Researcher: The starting design is a nanobody against an SMI1-KNR4 cell-wall protein from an unclassified Streptomyces, possibly a single domain of it.

Target: MTDWADAISRMVAAQRQVHGIDHEHLWRHEQPAPPTSRELLGLVETRRGITLDSQYAEFLVHADGWPAFMQDVDLFGTSDLLGEPFDEAVQLLSTLEPEVVDASALDVASLIPIGASRTDIDLFVMPQADGSAPTPVIWLAGLEVERYVSFEEFFQAMIEENLSEAADLRERQ

Starting nanobody: QVQLVESGGGLVQPGRSLRLSCAASGYTGSFPYMAWYRQAPGKQRELVASILLSGRTKYADSVKGRFTISRDNGKNTVYLQMNSLKPEDTAVYYCNVGGPRYWGQGTQVTVSS

Here is the predicted structure of the unmutated complex.
Amino acid sequence: MTDWADAISRMVAAQRQVHGIDHEHLWRHEQPAPPTSRELLGLVETRRGITLDSQYAEFLVHADGWPAFMQDVDLFGTSDLLGEPFDEAVQLLSTLEPEVVDASALDVASLIPIGASRTDIDLFVMPQADGSAPTPVIWLAGLEVERYVSFEEFFQAMIEENLSEAADLRERQ
Amino acid sequence: QVQLVESGGGLVQPGRSLRLSCAASGYTGSFPYMAWYRQAPGKQRELVASILLSGRTKYADSVKGRFTISRDNGKNTVYLQMNSLKPEDTAVYYCNVGGPRYWGQGTQVTVSS
Repeated sequence: MTDWADAISRMVAAQRQVHGIDHEHLWRHEQPAPPTSRELLGLVETRRGITLDSQYAEFLVHADGWPAFMQDVDLFGTSDLLGEPFDEAVQLLSTLEPEVVDASALDVASLIPIGASRTDIDLFVMPQADGSAPTPVIWLAGLEVERYVSFEEFFQAMIEENLSEAADLRERQ
Repeated sequence: QVQLVESGGGLVQPGRSLRLSCAASGYTGSFPYMAWYRQAPGKQRELVASILLSGRTKYADSVKGRFTISRDNGKNTVYLQMNSLKPEDTAVYYCNVGGPRYWGQGTQVTVSS
């Protein structure tokens, strides 16, 4: 069982380091959204005809999305999942080249976008959950950038990316 | 406008080493990832190695243990150290940042006796 309160606190701390030294305002600096309810998650699943990964769903009960989760990439909450950001991400997924789809063994129709860049083509996607095994998070930017075995591993890795951004910004000062 | 300049390719004998470099200019932030791809004649372009801002790396199975990717974030430069080169490594090597938007022009690596 993931301790999401602790994980969220560690990400907040990592992002505060970035915010404290991003004097040129390269990135947005946003807080995690307030928690959603299990009822609203059920509505999302019904309206989209999807099953959300259990770790991602547990995260959403603690924070219903996180704008600028990593650089300019938003992590979707329920309003994103029900709104234009989801539709735009699905449209972007439809543009993947067949060679990329084959090389990464993607079933594009079953991919659920859970994050997207506002300014570029980065997407975080998860295959449709079936409840039996951890669902990977796949980072796409026209092709597969990286793959994480679970939402929890993905979240921990993004903390490290934010810490690295802070270190890079310090060195540029 | 972002520009990528690769260097370090050439003709070498099997078992030798090469170091590729790719410098990105025209971008003020840090790229979340940088990567090397290669394409041999008549084959699809394939990922060789990638590296995230955190330093996390990924390698094609065919190059693990022989190739090492690294990056200098202050210079927006990615490197590929290629040891124990084989004829099968012969290809044009491309650096990439940000998916299909930014590719280098490619640098030829030829491994033959």

How does it sit?

Modeller: The structures and outcomes here all come from computation, and none has been checked by experiment. Numbering runs sequentially along each chain, without an antibody scheme.

The nanobody covers a surface that mixes acidic and hydrophobic residues. In CDR1, Pro32 and Tyr33 rest against target Trp139, while Ser30 hydrogen-bonds to target Gln71 and Asp168. In CDR2, Leu52, Leu53 and Ser54 gather around the target's helical Glu161, and Arg56 and Lys58 pair with target glutamates. CDR3 meets the target's loops through Pro100, and framework Tyr37 and Trp103 touch target Leu143.

Researcher: What does a trial of p.Thr28Ser with p.Arg101Lys do?

Modeller: The pair is expected to hurt, so the starting design remains the parent sequence. Thr28 in CDR1 only grazes target Leu26 and Arg172, and Arg101 in CDR3 brushes target Thr119 and Asp120. Both changes are conservative, yet the variant cannot be placed reliably. Such light contacts do not explain the loss.

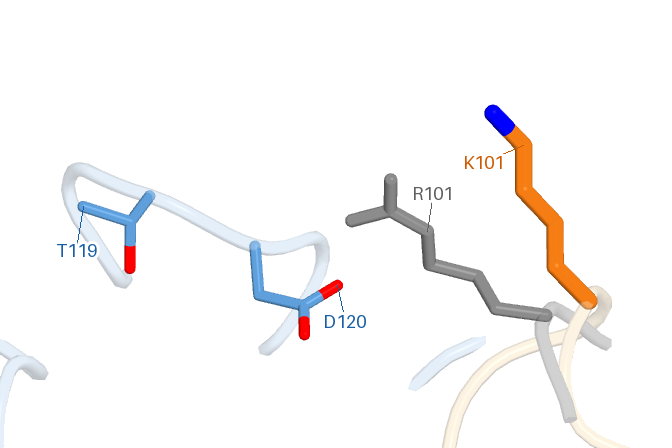
The p.Arg101Lys change near target Thr119 and Asp120, overlaid on the earlier pose, with the old side chain gray, the new one orange and target residues blue. These views use one predicted model apiece and draw its polar contacts as dashes; the text counts only contacts that most of the models share.

Researcher: And p.Gly29Leu with p.Arg101Ile?

Modeller: These are also expected to hurt, leaving the pose uncertain, and are dropped. Gly29 in CDR1 lies at the edge of the interface, by target Leu26 and Arg172. Leucine may restrict the loop, or isoleucine may remove a useful charge near target Asp120; the trial cannot separate the two.

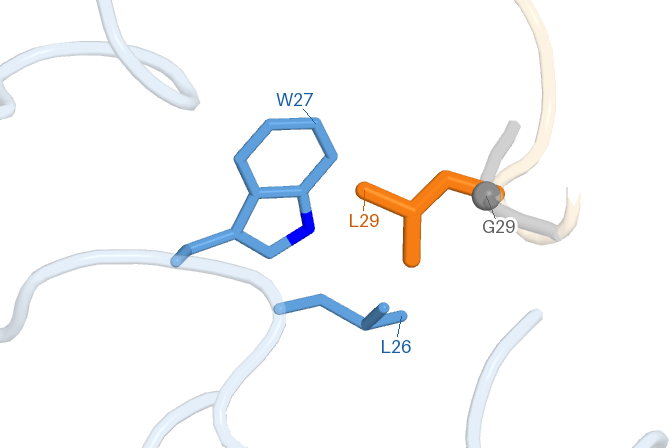
The p.Gly29Leu change near target Leu26 and Trp27, overlaid on the earlier pose.

Researcher: What about p.Tyr27His with p.Gly98Arg?

Modeller: Together they are expected to help greatly, and the variant becomes the parent sequence. In CDR1, Tyr27 skims target Trp27, whereas histidine makes no lasting contact. In CDR3, Gly98 has no stable partner, but arginine forms salt bridges with target Asp72, Asp120 and Asp122. Supplying positive charge to that acidic cluster is a plausible reason, although neither change is isolated. The gain comes despite Leu53 losing its backbone hydrogen bond to target Glu161 and Ser54 its packing against target Glu160.

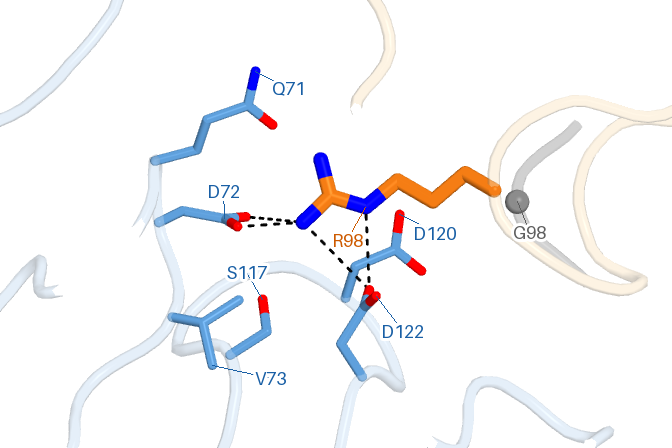
The p.Gly98Arg change with target Asp72, Asp120 and Asp122.

Researcher: How does p.Leu53Arg fare in CDR2?

Modeller: It is expected to hurt badly and is not kept. Leu53 lies against Ser164 and Glu165 on the target helix. Arginine preserves that, adds salt bridges to target Glu161 and Glu165, and hydrogen-bonds to the Glu161 backbone. Elsewhere, Ser30 gains contact with target Asp168, but Tyr33 and Leu52 both lose target Trp139, and Gln44 loses target Glu99. The new charge pairs may come at the price of a poorer overall fit.

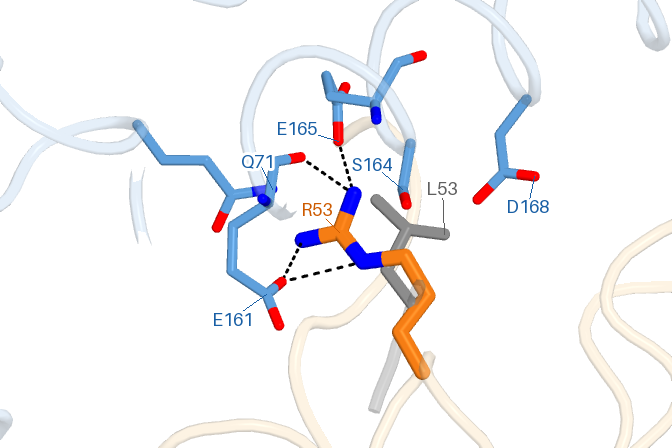
The p.Leu53Arg change with target Glu161, Ser164 and Glu165.

Researcher: What happens with p.Pro100Asp in CDR3?

Modeller: This change is expected to help, and it joins the parent sequence. Proline sits against target Ile121 and Gly142. Aspartate contacts target Gly142 and Leu143 and makes a backbone-to-backbone hydrogen bond with target Ala141, though Tyr33 loses target Trp139. Proline has no amide hydrogen and constrains the chain, so replacing it may let the backbone meet this target loop more comfortably. No salt bridge points to a role for the new charge.

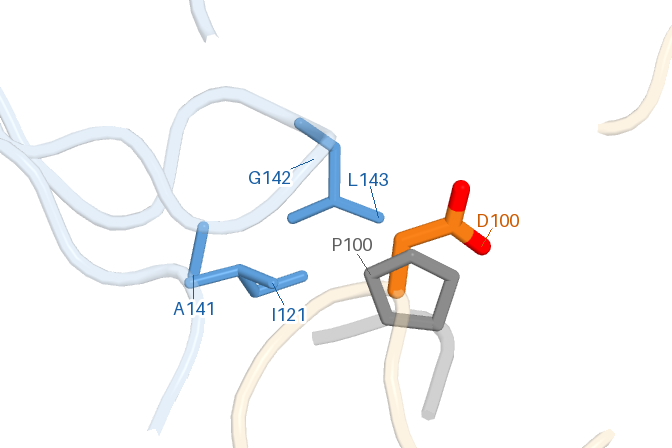
The p.Pro100Asp change with target Ile121, Ala141, Gly142 and Leu143.

Researcher: And p.Arg56His in CDR2?

Modeller: Histidine is expected to hurt, so arginine stays. Arg56 lies along target Glu146 and Tyr148, forms salt bridges with target Glu146 and Glu153, and hydrogen-bonds to the backbone of target Arg147. Histidine manages only a hydrogen bond to Glu146. Being shorter and mostly neutral, it probably cannot span the target's strand and helix as arginine does.

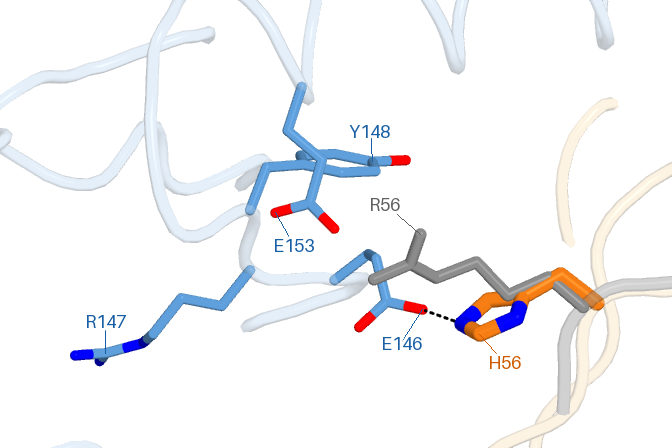
The p.Arg56His change with target Glu146, Arg147, Tyr148 and Glu153.

Researcher: What comes of p.Leu53Met with p.Ser54Arg?

Modeller: That combination is expected to hurt severely and is discarded. In the parent sequence, Leu53 rests on the target helix and Ser54 hydrogen-bonds to target Glu161 through both backbone and side chain. The variant has no dependable pose. Arginine may be too large for the serine's place despite the nearby acids, but methionine could contribute too.

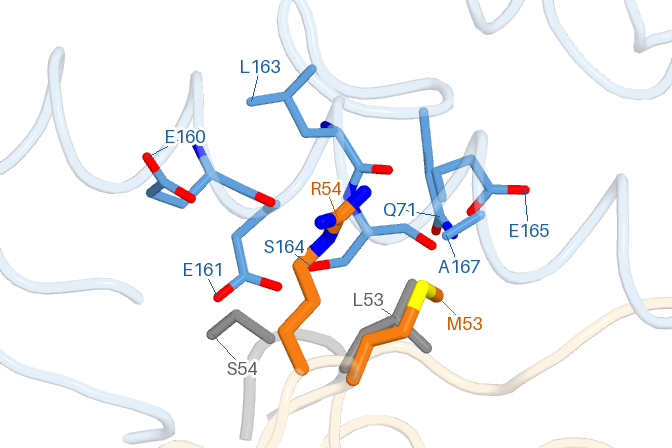
The p.Ser54Arg and p.Leu53Met changes near target Glu160, Glu161, Ser164 and Glu165, overlaid on the earlier pose.

Researcher: How about p.His27Tyr with p.Arg98Lys?

Modeller: They are expected to help, and both enter the parent sequence. The restored Tyr27 again brushes target Trp27, where histidine has no steady partner. Lys98 keeps arginine's salt bridges to target Asp120 and Asp122 without its packing against Asp120, and Arg101 gains contact with target Ile121. The slimmer cation may let CDR3 settle better, though the credit cannot be divided. Evidently the advance over the start does not require His27.

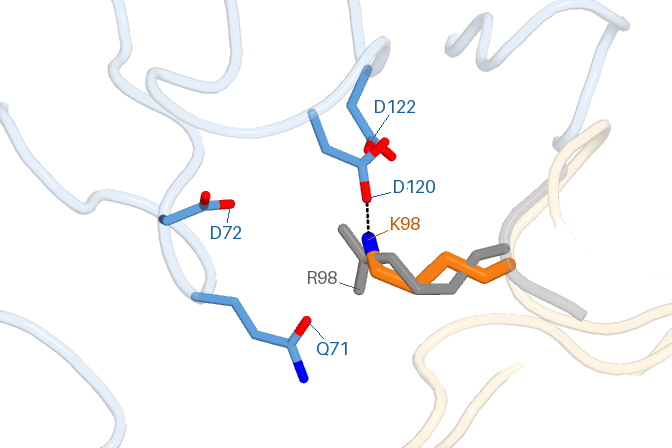
The p.Arg98Lys change with target Asp120 and Asp122.

Researcher: What does p.Asp100Gly do?

Modeller: Glycine is expected to hurt a great deal, so Asp100 remains. The backbone hydrogen bond with target Ala141 survives, but the packing against target Gly142 and Leu143 disappears, and Arg101 loses target Ile121. That bond alone therefore seems insufficient. The position probably also needs a side chain to touch the target and limit the loop's flexibility.

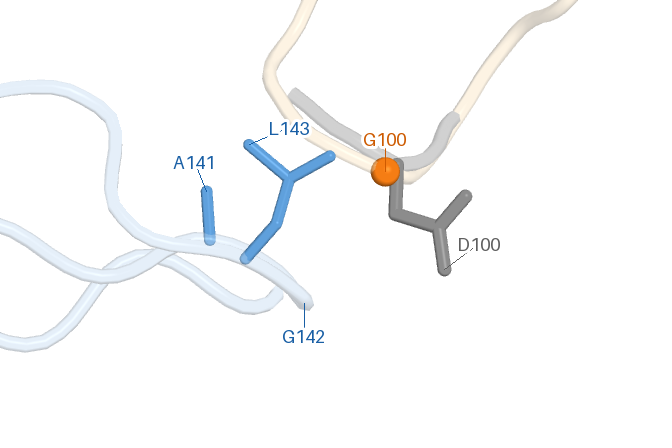
The p.Asp100Gly change with target Ala141, Gly142 and Leu143.

Researcher: And p.Leu53Arg on this parent sequence?

Modeller: Again it is expected to hurt badly and is set aside. Leu53 now contacts target Ser164, Glu165 and Asp168, with a backbone hydrogen bond to target Glu161. Arginine retains the packing and forms salt bridges to Glu161 and Glu165, while Asn73 gains a hydrogen bond to target Asp168. However, Ser30 loses its backbone bond to target Gln71, and Ser54 loses its backbone bond and packing with Glu161. In both backgrounds, arginine appears to disturb other anchors.

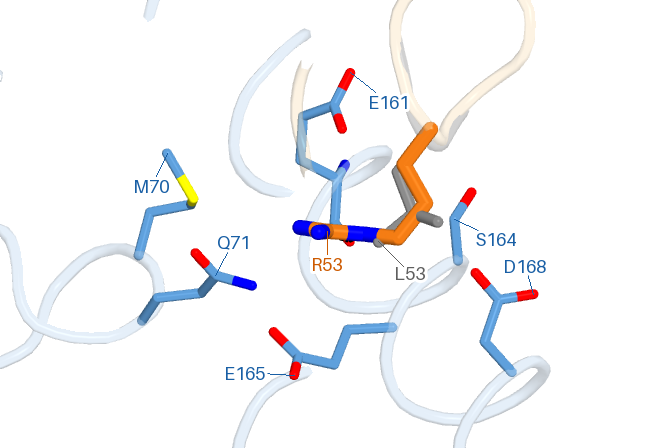
The p.Leu53Arg change with target Gln71, Glu161, Ser164, Glu165 and Asp168.

Researcher: What about p.Tyr33Leu with p.Ser54Tyr?

Modeller: These changes are expected to hurt heavily, and neither is retained. Tyr33 covers target Leu143 and Val145, and Ser54 fits against target Glu160 and Glu161. The variant finds no convincing placement. Leucine may cover the hydrophobic patch less well, or tyrosine may crowd the helix. Both trials that enlarge Ser54 fare poorly, but each carries a second change.

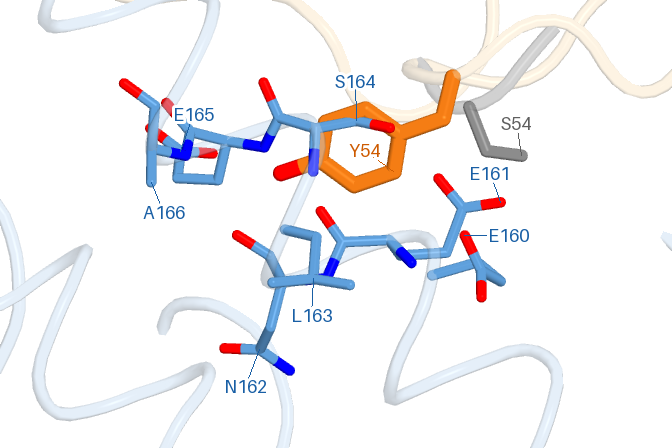
The p.Ser54Tyr change near target Glu160, Glu161 and Ser164, overlaid on the earlier pose.

Researcher: How does p.Leu53Phe compare?

Modeller: Phenylalanine is expected to hurt, so leucine stays. The new residue keeps the backbone bond to target Glu161 and the contacts with target Ser164, Glu165 and Asp168. Lys58 gains packing with target Glu146 and Lys98 with target Asp120, while Ser54 loses packing with Glu161 and Arg101 with target Ile121. These exchanges give no clear explanation, though, as with arginine, a larger residue may unsettle its neighbours.

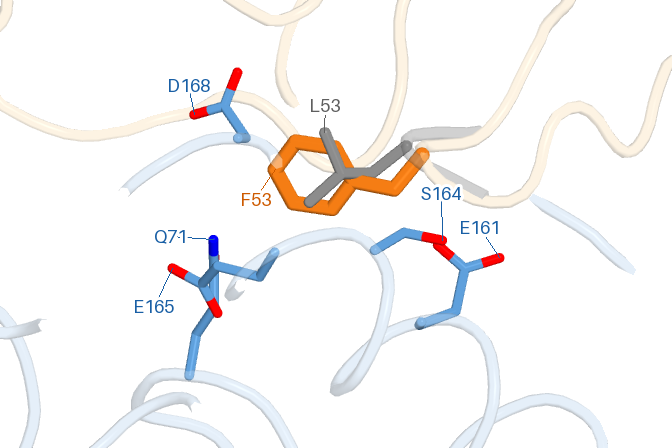
The p.Leu53Phe change with target Glu161, Ser164, Glu165 and Asp168.

Researcher: And p.Pro32Tyr in CDR1?

Modeller: It is expected to make little difference, and the parent sequence keeps proline. Pro32 sits against target Gln71 and Trp139. Tyrosine holds both, reaches target Val145 and hydrogen-bonds to target Asp122, while Lys58 loses a hydrogen bond to the Val145 backbone. There seems to be room for a ring, but the added contacts bring no net benefit.

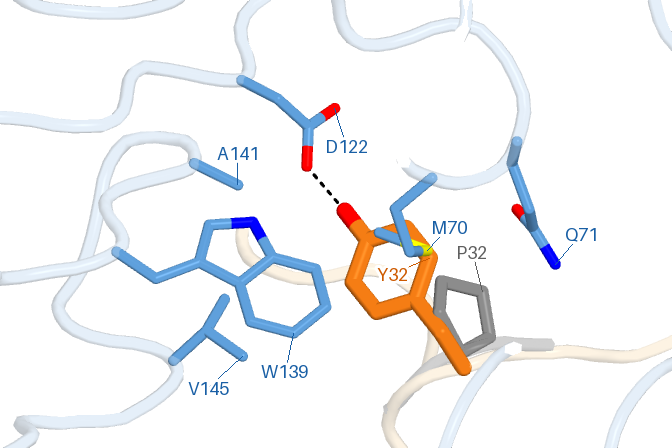
The p.Pro32Tyr change with target Gln71, Asp122, Trp139 and Val145.

Researcher: What is the effect of p.Gly99Met in CDR3?

Modeller: Methionine is expected to hurt sharply and is not adopted. Gly99 only lightly touches target Ala141 and Leu143, yet replacing it leaves the pose unresolved. Between Lys98 and Asp100, the loop may need glycine's backbone freedom, or there may be no space for a long side chain.

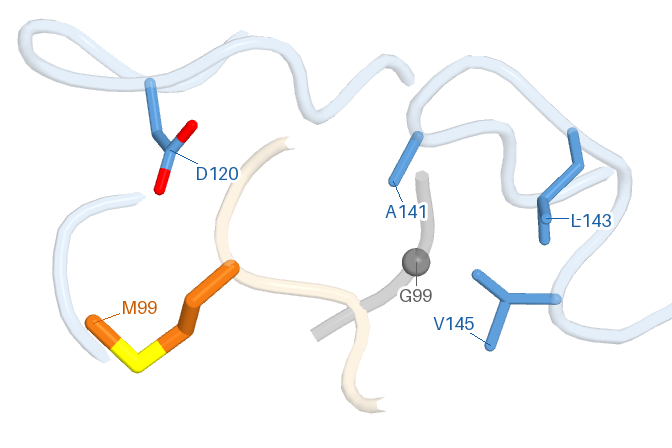
The p.Gly99Met change near target Ala141 and Leu143, overlaid on the earlier pose.

Researcher: What about p.Gly29Glu with p.Lys98Leu?

Modeller: The two are expected to hurt greatly, so the parent sequence stands. The variant has no trustworthy pose. Leucine cannot make the salt bridges of Lys98 to target Asp120 and Asp122, which is a likely cost. But glutamate also replaces Gly29, by target Leu26 and Arg172, adding negative charge against an acidic target, so the cause is unsettled.

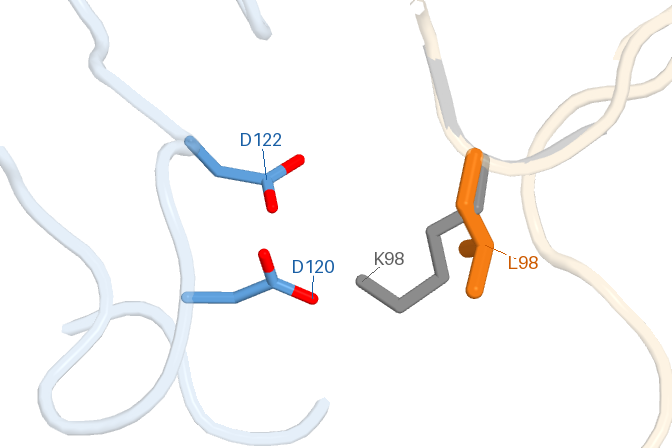
The p.Lys98Leu change near target Asp120 and Asp122, overlaid on the earlier pose.

Researcher: And p.Leu52Ser in CDR2?

Modeller: Serine is expected to hurt severely, and Leu52 is kept. Leucine nestles among target Trp139, Glu146 and Glu161, and with serine no reliable pose emerges. A small polar residue probably leaves a gap beside the tryptophan, where the target's strands meet its helix.

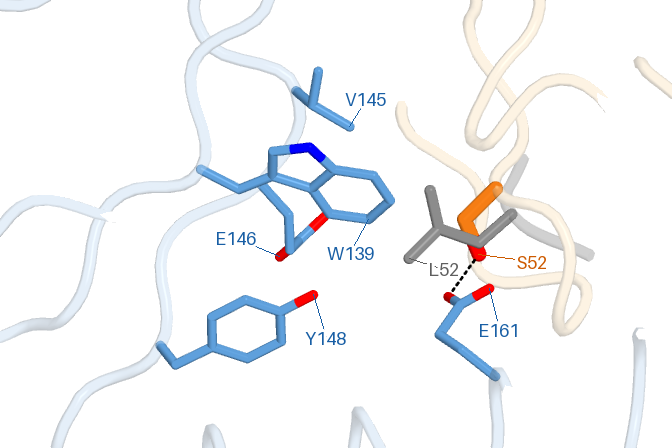
The p.Leu52Ser change with target Trp139, Glu146 and Glu161.

Researcher: Which design comes out best overall?

Modeller: It is the one carrying p.Gly98Lys and p.Pro100Asp relative to the start. It is predicted to be far better than the starting design, with a confidently modelled interface.

Final nanobody: QVQLVESGGGLVQPGRSLRLSCAASGYTGSFPYMAWYRQAPGKQRELVASILLSGRTKYADSVKGRFTISRDNGKNTVYLQMNSLKPEDTAVYYCNVKGDRYWGQGTQVTVSS

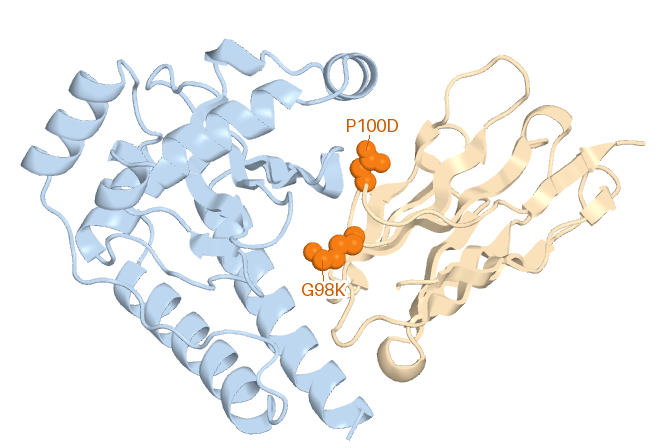
The whole final complex, with the target pale blue, the nanobody pale orange and the side chains that differ from the start as orange spheres.

Researcher: What does this target want from a binder?

Modeller: The predictions favor long, positive side chains at particular acidic sites: Lys98 at target Asp120 and Asp122, Arg101 at target Asp120, and Arg56 at target Glu146 and Glu153. They favor hydrophobic cover for target Trp139, Leu143 and Val145, supplied by Leu52, Pro32, Tyr33 and Trp103, with tyrosine tolerated at binder position 32. Along the target helix, they favor the moderately sized Leu53 and the small, hydrogen-bonding Ser54. In CDR3, they favor glycine at 99, followed by a residue such as Asp100 that offers both a backbone hydrogen bond and side-chain contact.

They argue against arginine or phenylalanine at binder position 53, histidine at 56, methionine at 99, and shrinking Leu52 or Asp100. From paired changes only, they also caution against replacing Gly29, enlarging Ser54 or removing the charge at 98 or 101. Even on this acidic surface, an extra salt bridge appears worthwhile only when the surrounding fit survives.